Engineer: An arginine juts from a helix of our target, near a tyrosine on a strand. How does a binder meet a site like that? The target is a BON domain-containing protein from unclassified Bdellovibrionales, possibly just one domain of it.

The target sequence: MKKTYTRLEINQMVRRNLQANCIDLTQVNYSSSLRTIRLYGRLVKNTGKDLVIKEIENIMRVLQAIPGIMDITFDLDNWNISAGSITPKGSKKKDEKKKEENAHKEPNTMPDDLE

The starting 71-residue minibinder: SSAAERAAMIARINAIIEPLVKLKFYLQRIADNVADALGGSPDDQERARRLVRRPLRRIRRAFDFLRRLRQ

Here is the predicted structure of the unmutated complex.
Amino acid sequence: MKKTYTRLEINQMVRRNLQANCIDLTQVNYSSSLRTIRLYGRLVKNTGKDLVIKEIENIMRVLQAIPGIMDITFDLDNWNISAGSITPKGSKKKDEKKKEENAHKEPNTMPDDLE
Amino acid sequence: SSAAERAAMIARINAIIEPLVKLKFYLQRIADNVADALGGSPDDQERARRLVRRPLRRIRRAFDFLRRLRQ
Repeated sequence: MKKTYTRLEINQMVRRNLQANCIDLTQVNYSSSLRTIRLYGRLVKNTGKDLVIKEIENIMRVLQAIPGIMDITFDLDNWNISAGSITPKGSKKKDEKKKEENAHKEPNTMPDDLE
Repeated sequence: SSAAERAAMIARINAIIEPLVKLKFYLQRIADNVADALGGSPDDQERARRLVRRPLRRIRRAFDFLRRLRQ
């Protein structure tokens, strides 16, 4: 048995690194299988502002440094990340999801399920 | 006083969000573990995701609401 970190420990590392970069954890998701990490959902700051490419590269670097991880996949709704390319994925998602209107402080949804 | 009241409200909303974020990630790990136990194929992963789909959807709805309150 050669697990340097448990899945719980890896999950904590992923979560803490995202928090250290001020990422809104309500909008990003994490999944793992074997030795892979998959991030999906939306990668935005707690303020709702977009990240700059340098911040995304820093997140990639930190997650890649986690021992035992062989691969990281980014399946984000708001970023296209591929070999050597990081570009915003704005056209389809923003057309469909009403960009900043959901972040506009316009509470036009749902009853209070959590209270 | 209004800025201080808003900061306090935001802090309380964030305190509600934090355990929900932990629950979200825990449910996603459960699905990953179930998929591994089933064999790890794409079909197995989809079947595992079905087990947690409803609670994860409810959590996402709660996040949408709480984020709007925070704005």

Analyst: All structures and binding effects here are computed, not measured. The binder's first helix lays F25 against that arginine, target R15, and R29 against target R7 and N11, while its D36 forms a salt bridge with R7. Its second helix reaches the target loop around T26 through F63 and R67.

Engineer: What verdict would you give the binder substitutions F25→D/V52→I?

Analyst: Strongly unfavourable; predicted binding drops far below the start. F25 had rested on target R15, while V52, on the second helix, had no stable contact. This candidate has no reliable pose, so I cannot say what the new residues touch.

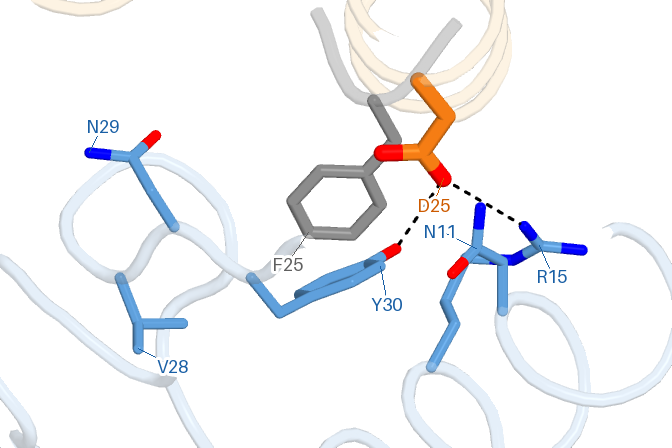
F25→D near target N11, R15 and Y30, with the old side chain gray, the new one orange and target residues blue. In every panel, a dashed line is a polar contact in that particular model; some don't hold up in repeat predictions, and the text doesn't count them.

Engineer: Tell me whether R29→D/D32→Y leaves binding better or worse than the start.

Analyst: Worse, as modelled. D29 gives up the contacts with target R7, touching L8 and hydrogen bonding to N11. Y32 lies against R7, whereas D32 bonded to the backbone of target S32. The binder shifts, and its Q28 loses a bond to target N29. Those lost bonds may outweigh the gains.

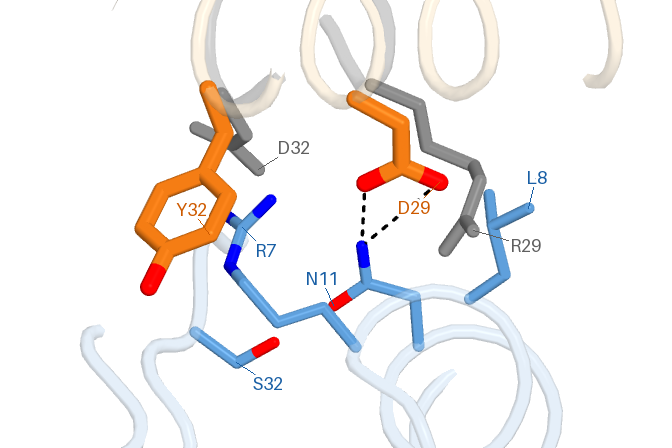
R29→D/D32→Y with target R7, L8, N11 and S32.

Engineer: How would you describe the impact of K24→E/F25→M?

Analyst: Very negative, most likely. K24 hydrogen bonded to target N29 and the backbone of L25 and V28. Glutamate cannot donate such bonds, which may matter, but the ring against R15 also goes, and no dependable pose emerges.

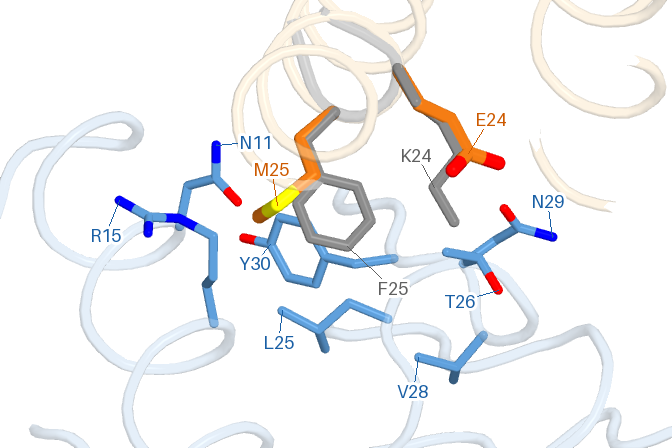
K24→E/F25→M near target R15, L25, V28 and N29.

Engineer: Would F25→Y/R29→E likely compromise the hold on the target?

Analyst: Yes, the predicted hold loosens. This adds a hydroxyl to the ring beside target R15 and reverses the charge beside R7. An acid there sounds sensible, but the placement is too uncertain to explain the loss.

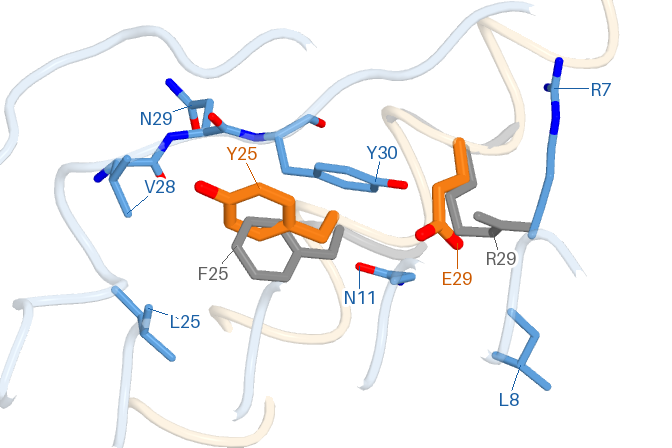
F25→Y/R29→E near target R7, N11 and Y30.

Engineer: Could K22→Y/D36→S weaken the interaction?

Analyst: Yes, it likely weakens it severely. K22 only grazed target R15, but D36 paired with R7, and serine has no charge to offer. That is a possible cause, though there is no credible pose to check.

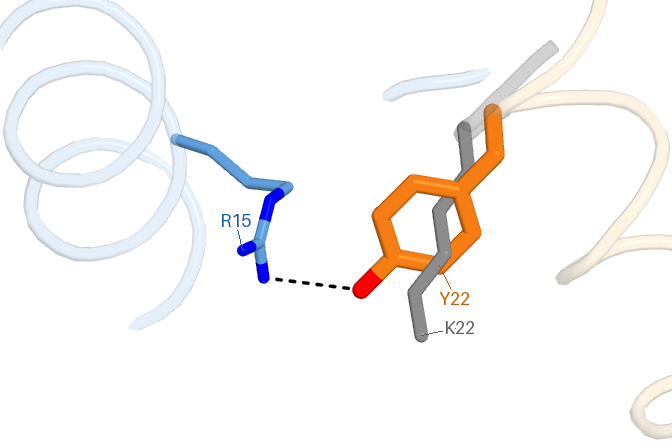
K22→Y beside target R15.

Engineer: What is your verdict on F25→D/R29→D?

Analyst: Favourable; predicted binding goes up, and this becomes the current lead. Where F25 simply leaned on target R15, D25 forms a salt bridge with it and hydrogen bonds to Y30. D29 sits against target L8. The binder shifts, bringing its V21 and K22 onto R15 and D32 onto R7, while some hydrogen bonds from K24, Q28 and D32 disappear.

Each substitution appeared earlier in a losing pair, so context matters. My inference is that an acid suits R15 once the binder's own nearby arginine is gone.

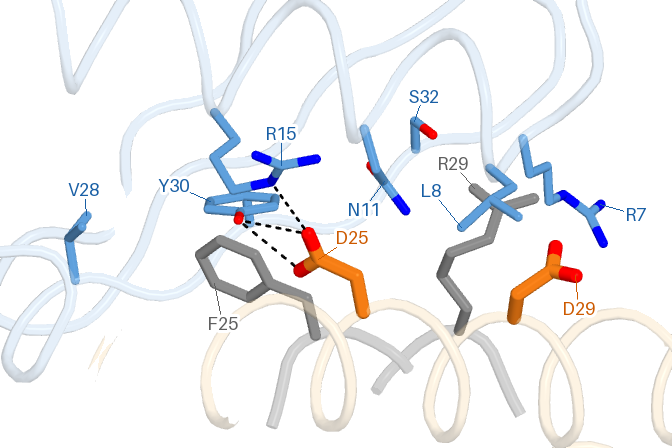
F25→D/R29→D with target R7, L8, R15 and Y30.

Engineer: Does K22→I/D32→Y bind better or worse than the current lead?

Analyst: Better, by prediction, so both are carried forward. K22 held a positive charge close to target R15; isoleucine keeps the contact, presumably without the repulsion. Y32 rests on target R7, as D32 did. In the shifted pose, binder D29 takes over the salt bridge to R7 from D36, and binder Y26 meets target L8. Neither substitution can be credited alone.

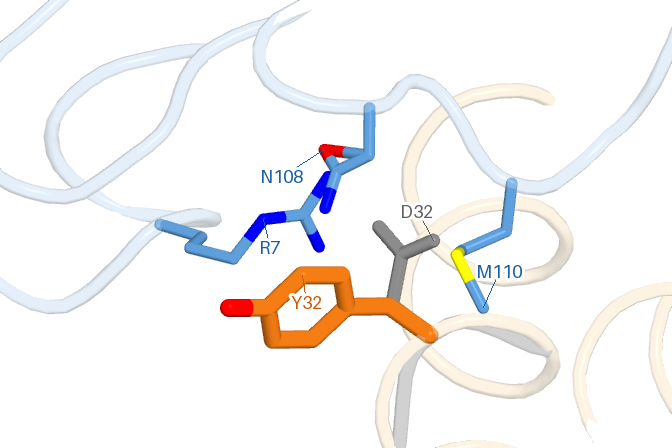
D32→Y with target R7, N108 and M110.

Engineer: How would you describe the impact of P19→A/Y32→H?

Analyst: Positive, most likely, and this becomes the current lead. H32 keeps the contact with target R7 and adds a hydrogen bond. Position 19 has no lasting target contact either way, but alanine suits a helix better than proline and may steady it. Binder V21 also gains target Y30 as the pose moves. Either substitution could be responsible.

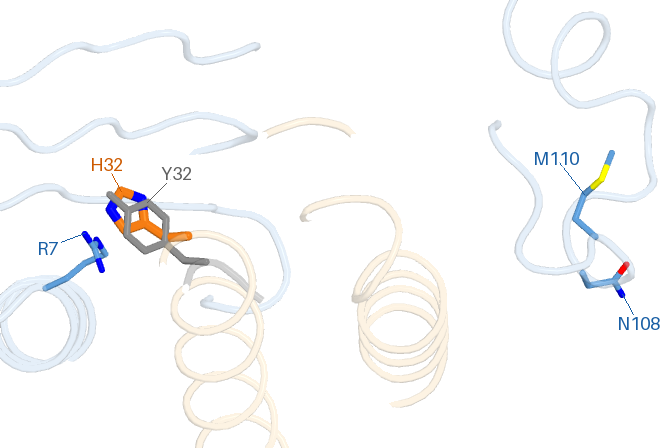
Y32→H with target R7, N108 and M110.

Engineer: Would D29→E/R70→Y compromise the hold?

Analyst: Yes, probably badly. The pose shifts, yet E29 preserves the contacts with target R7 and L8. R70, at the end of the second helix, had a salt bridge to target D24 and a hydrogen bond to N46, and tyrosine keeps neither. That loss is the likelier cause.

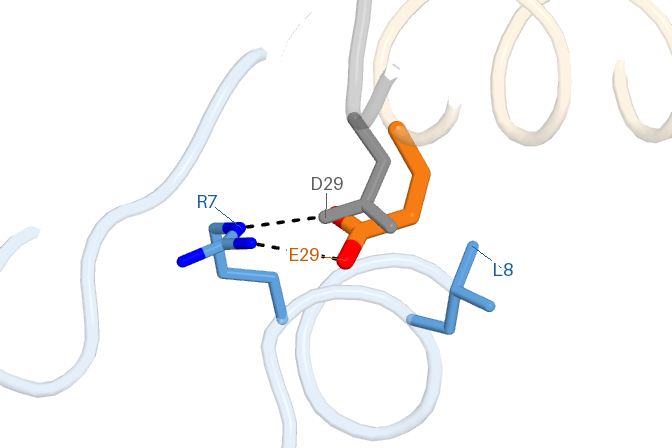
D29→E with target R7 and L8.

Engineer: Could I17→P/R70→V weaken the interaction?

Analyst: Yes, a large weakening is expected, with no trustworthy pose. I17 lay against target T26, and proline could distort the first helix. Valine, meanwhile, cannot replace arginine's bonds to target D24 and N46. Both may contribute.

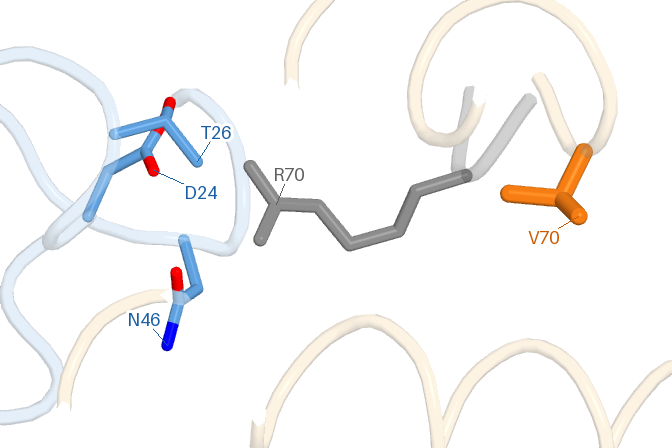
R70→V near target D24, T26 and N46.

Engineer: What verdict would you give D25→F/V34→I?

Analyst: Strongly unfavourable; modelled binding plunges. F25 touches target N11, R15 and Y30, but cannot make aspartate's salt bridge or hydrogen bond. The binder shifts and its V21 leaves Y30. Position 34 stays off the interface, so the missing polar bonds are the probable reason.

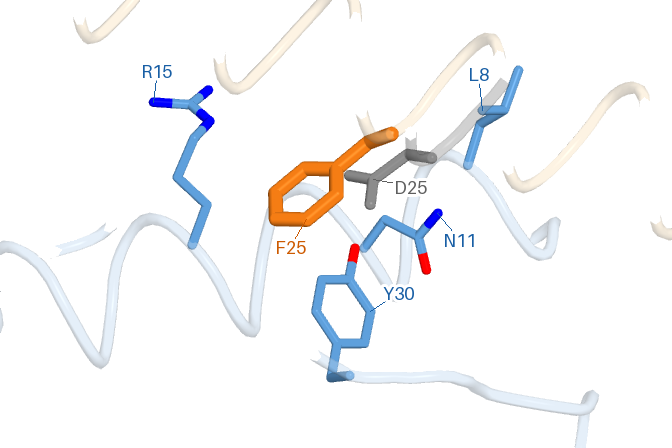
D25→F with target N11, R15 and Y30.

Engineer: Tell me whether D25→F/D29→Q leaves binding better or worse.

Analyst: Far worse, as computed. The salt bridges to target R15 and R7 both vanish. F25 touches only Y30, Q29 only L8, and binder V21 slips off R15 and Y30. Neutral side chains seem a poor answer to this positive surface.

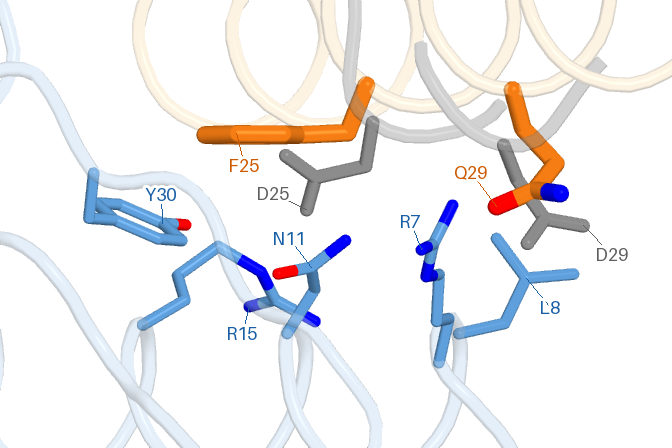
D25→F/D29→Q with target R7, L8, R15 and Y30.

Engineer: What is the impact of F63→S/R67→Q?

Analyst: Negative, most likely. F63 covered target T26, which the small serine scarcely reaches. R67 hydrogen bonded to T26, including its backbone, and lay along Q27; in the shifted pose, glutamine merely touches T26. The second helix appears to lose some grip on this loop.

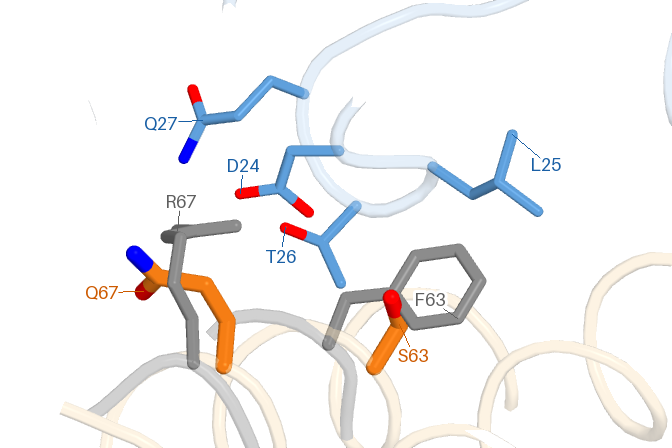
F63→S/R67→Q at the target loop from D24 to Q27.

Engineer: Would R53→Q/F63→V compromise the hold?

Analyst: Yes, the predicted hold is far weaker, and no convincing pose remains. R53, on the second helix, only brushed target E115. I suspect the loss of the ring on T26, since valine is shorter and less suited to a helix.

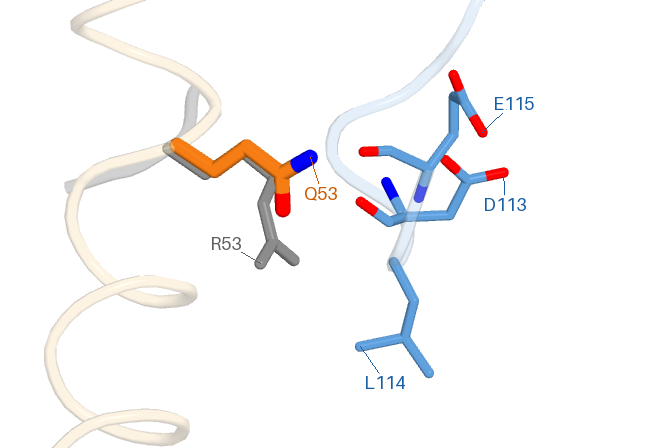
R53→Q near target D113, L114 and E115.

Engineer: Could H32→A/R54→H weaken the interaction?

Analyst: Unlikely; it should stay similar, and the current lead is kept. The pose shifts, with A32 still touching target R7 but without the hydrogen bond, and H54 dropping arginine's contact with target D112. Neither lost contact looks essential.

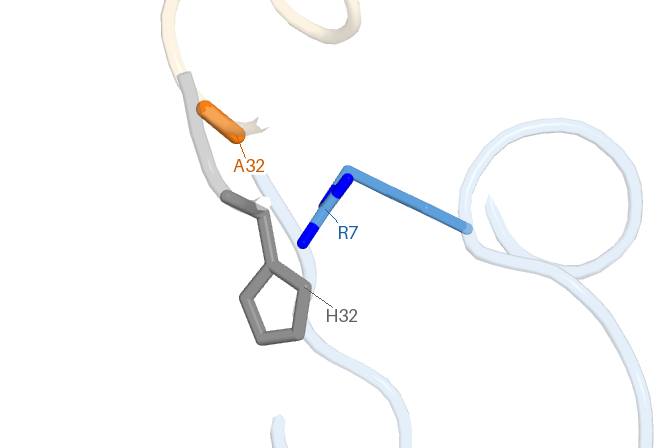
H32→A beside target R7.

Engineer: What is your verdict on R53→S/R54→K?

Analyst: Neutral; predicted binding is flat, so neither is adopted. The contacts with target E115 and D112 go at no evident cost, suggesting that the acidic tail contributes little. It also strengthens the suspicion that F63→V drove the earlier loss.

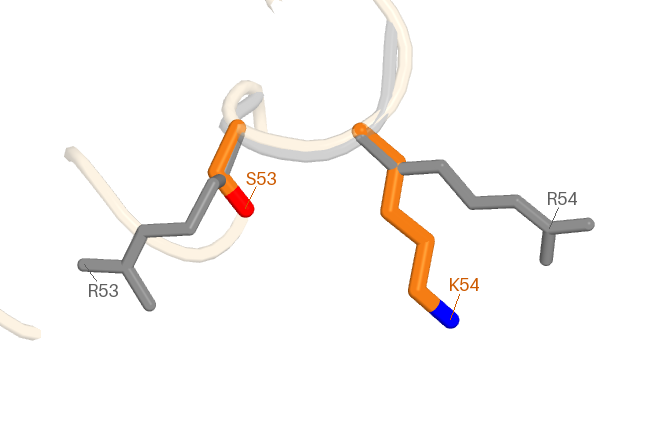
R53→S/R54→K, with no target residue close enough to be drawn.

Engineer: Is binding better or worse with D25→F/H32→Y?

Analyst: Predicted to be much worse. F25 lies on target R15 and Y30 without the polar bonds, Y32 loses the hydrogen bond to R7, and binder V21 comes away from R15 and Y30. An earlier lead carried Y32, so F25 is the stronger suspect.

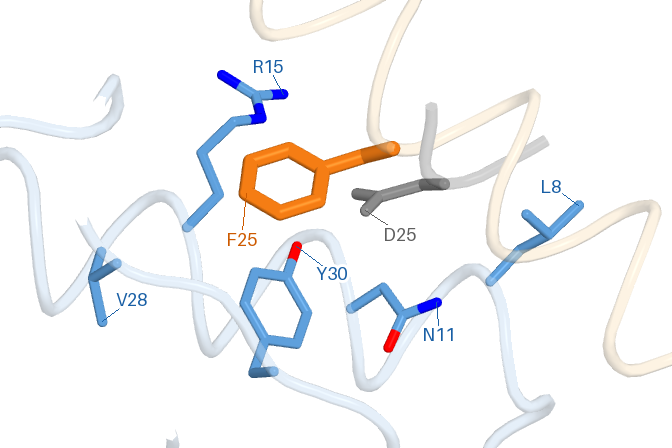
D25→F with target N11, R15, V28 and Y30.

Engineer: How would you describe the impact of R61→K/F63→I?

Analyst: Sharply negative, most likely, with the pose unresolved. R61 hardly reached target P107, and lysine keeps its charge. Isoleucine is hydrophobic but lacks the flat ring that met target T26, so shape may count at position 63.

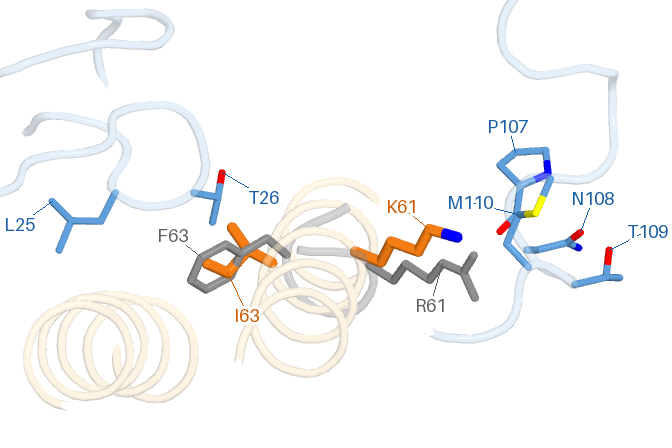
R61→K/F63→I near target T26 and P107.

Engineer: Would K24→D/D25→P compromise the hold?

Analyst: Yes, probably severely, and the binder finds no reliable placement. The pair removes the lysine that bonded to target N29 and the acid that bonded to R15 and Y30, and puts proline inside the first helix. Any of these could contribute.

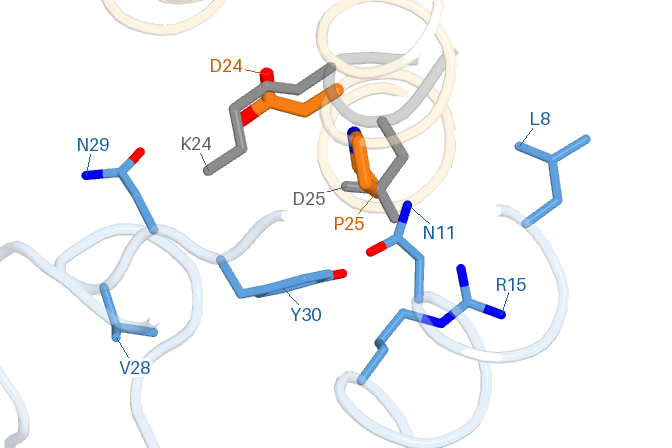
K24→D/D25→P near target R15, N29 and Y30.

Engineer: Which design comes out best overall?

Analyst: The one carrying P19→A/K22→I/F25→D/R29→D/D32→H. It is predicted to bind far better than the start, with a confidently modelled interface.

Its sequence: SSAAERAAMIARINAIIEALVILKDYLQDIAHNVADALGGSPDDQERARRLVRRPLRRIRRAFDFLRRLRQ

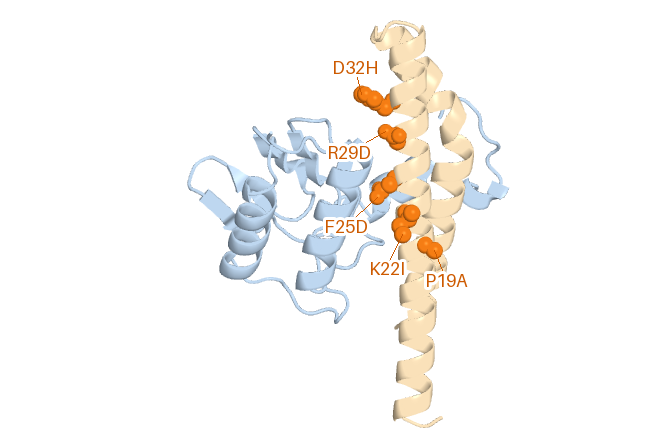
The final complex, with the target pale blue, the binder pale orange and side chains that differ from the start as orange spheres.

Engineer: So what does this target want from a binder?

Analyst: The predictions favour a first helix that answers the target's arginines with acids: D25 for R15 and Y30, together with D29 for R7. Around them, hydrophobic V21 and I22 lie against R15, and K24 donates a hydrogen bond to target N29. Binder position 32 touches R7 and seems to accept histidine or alanine.

On the second helix, they favour the ring of F63 on target T26, R67 hydrogen bonding to that loop, and R70 pairing with target D24 and N46. Binder positions 53 and 54 look tolerant.

They argue against phenylalanine in place of D25, positive charge beside the target's arginines, smaller side chains at 63, uncharged ones at 70, and proline in the first helix. Because every candidate pairs two substitutions, these preferences for individual positions remain inferences.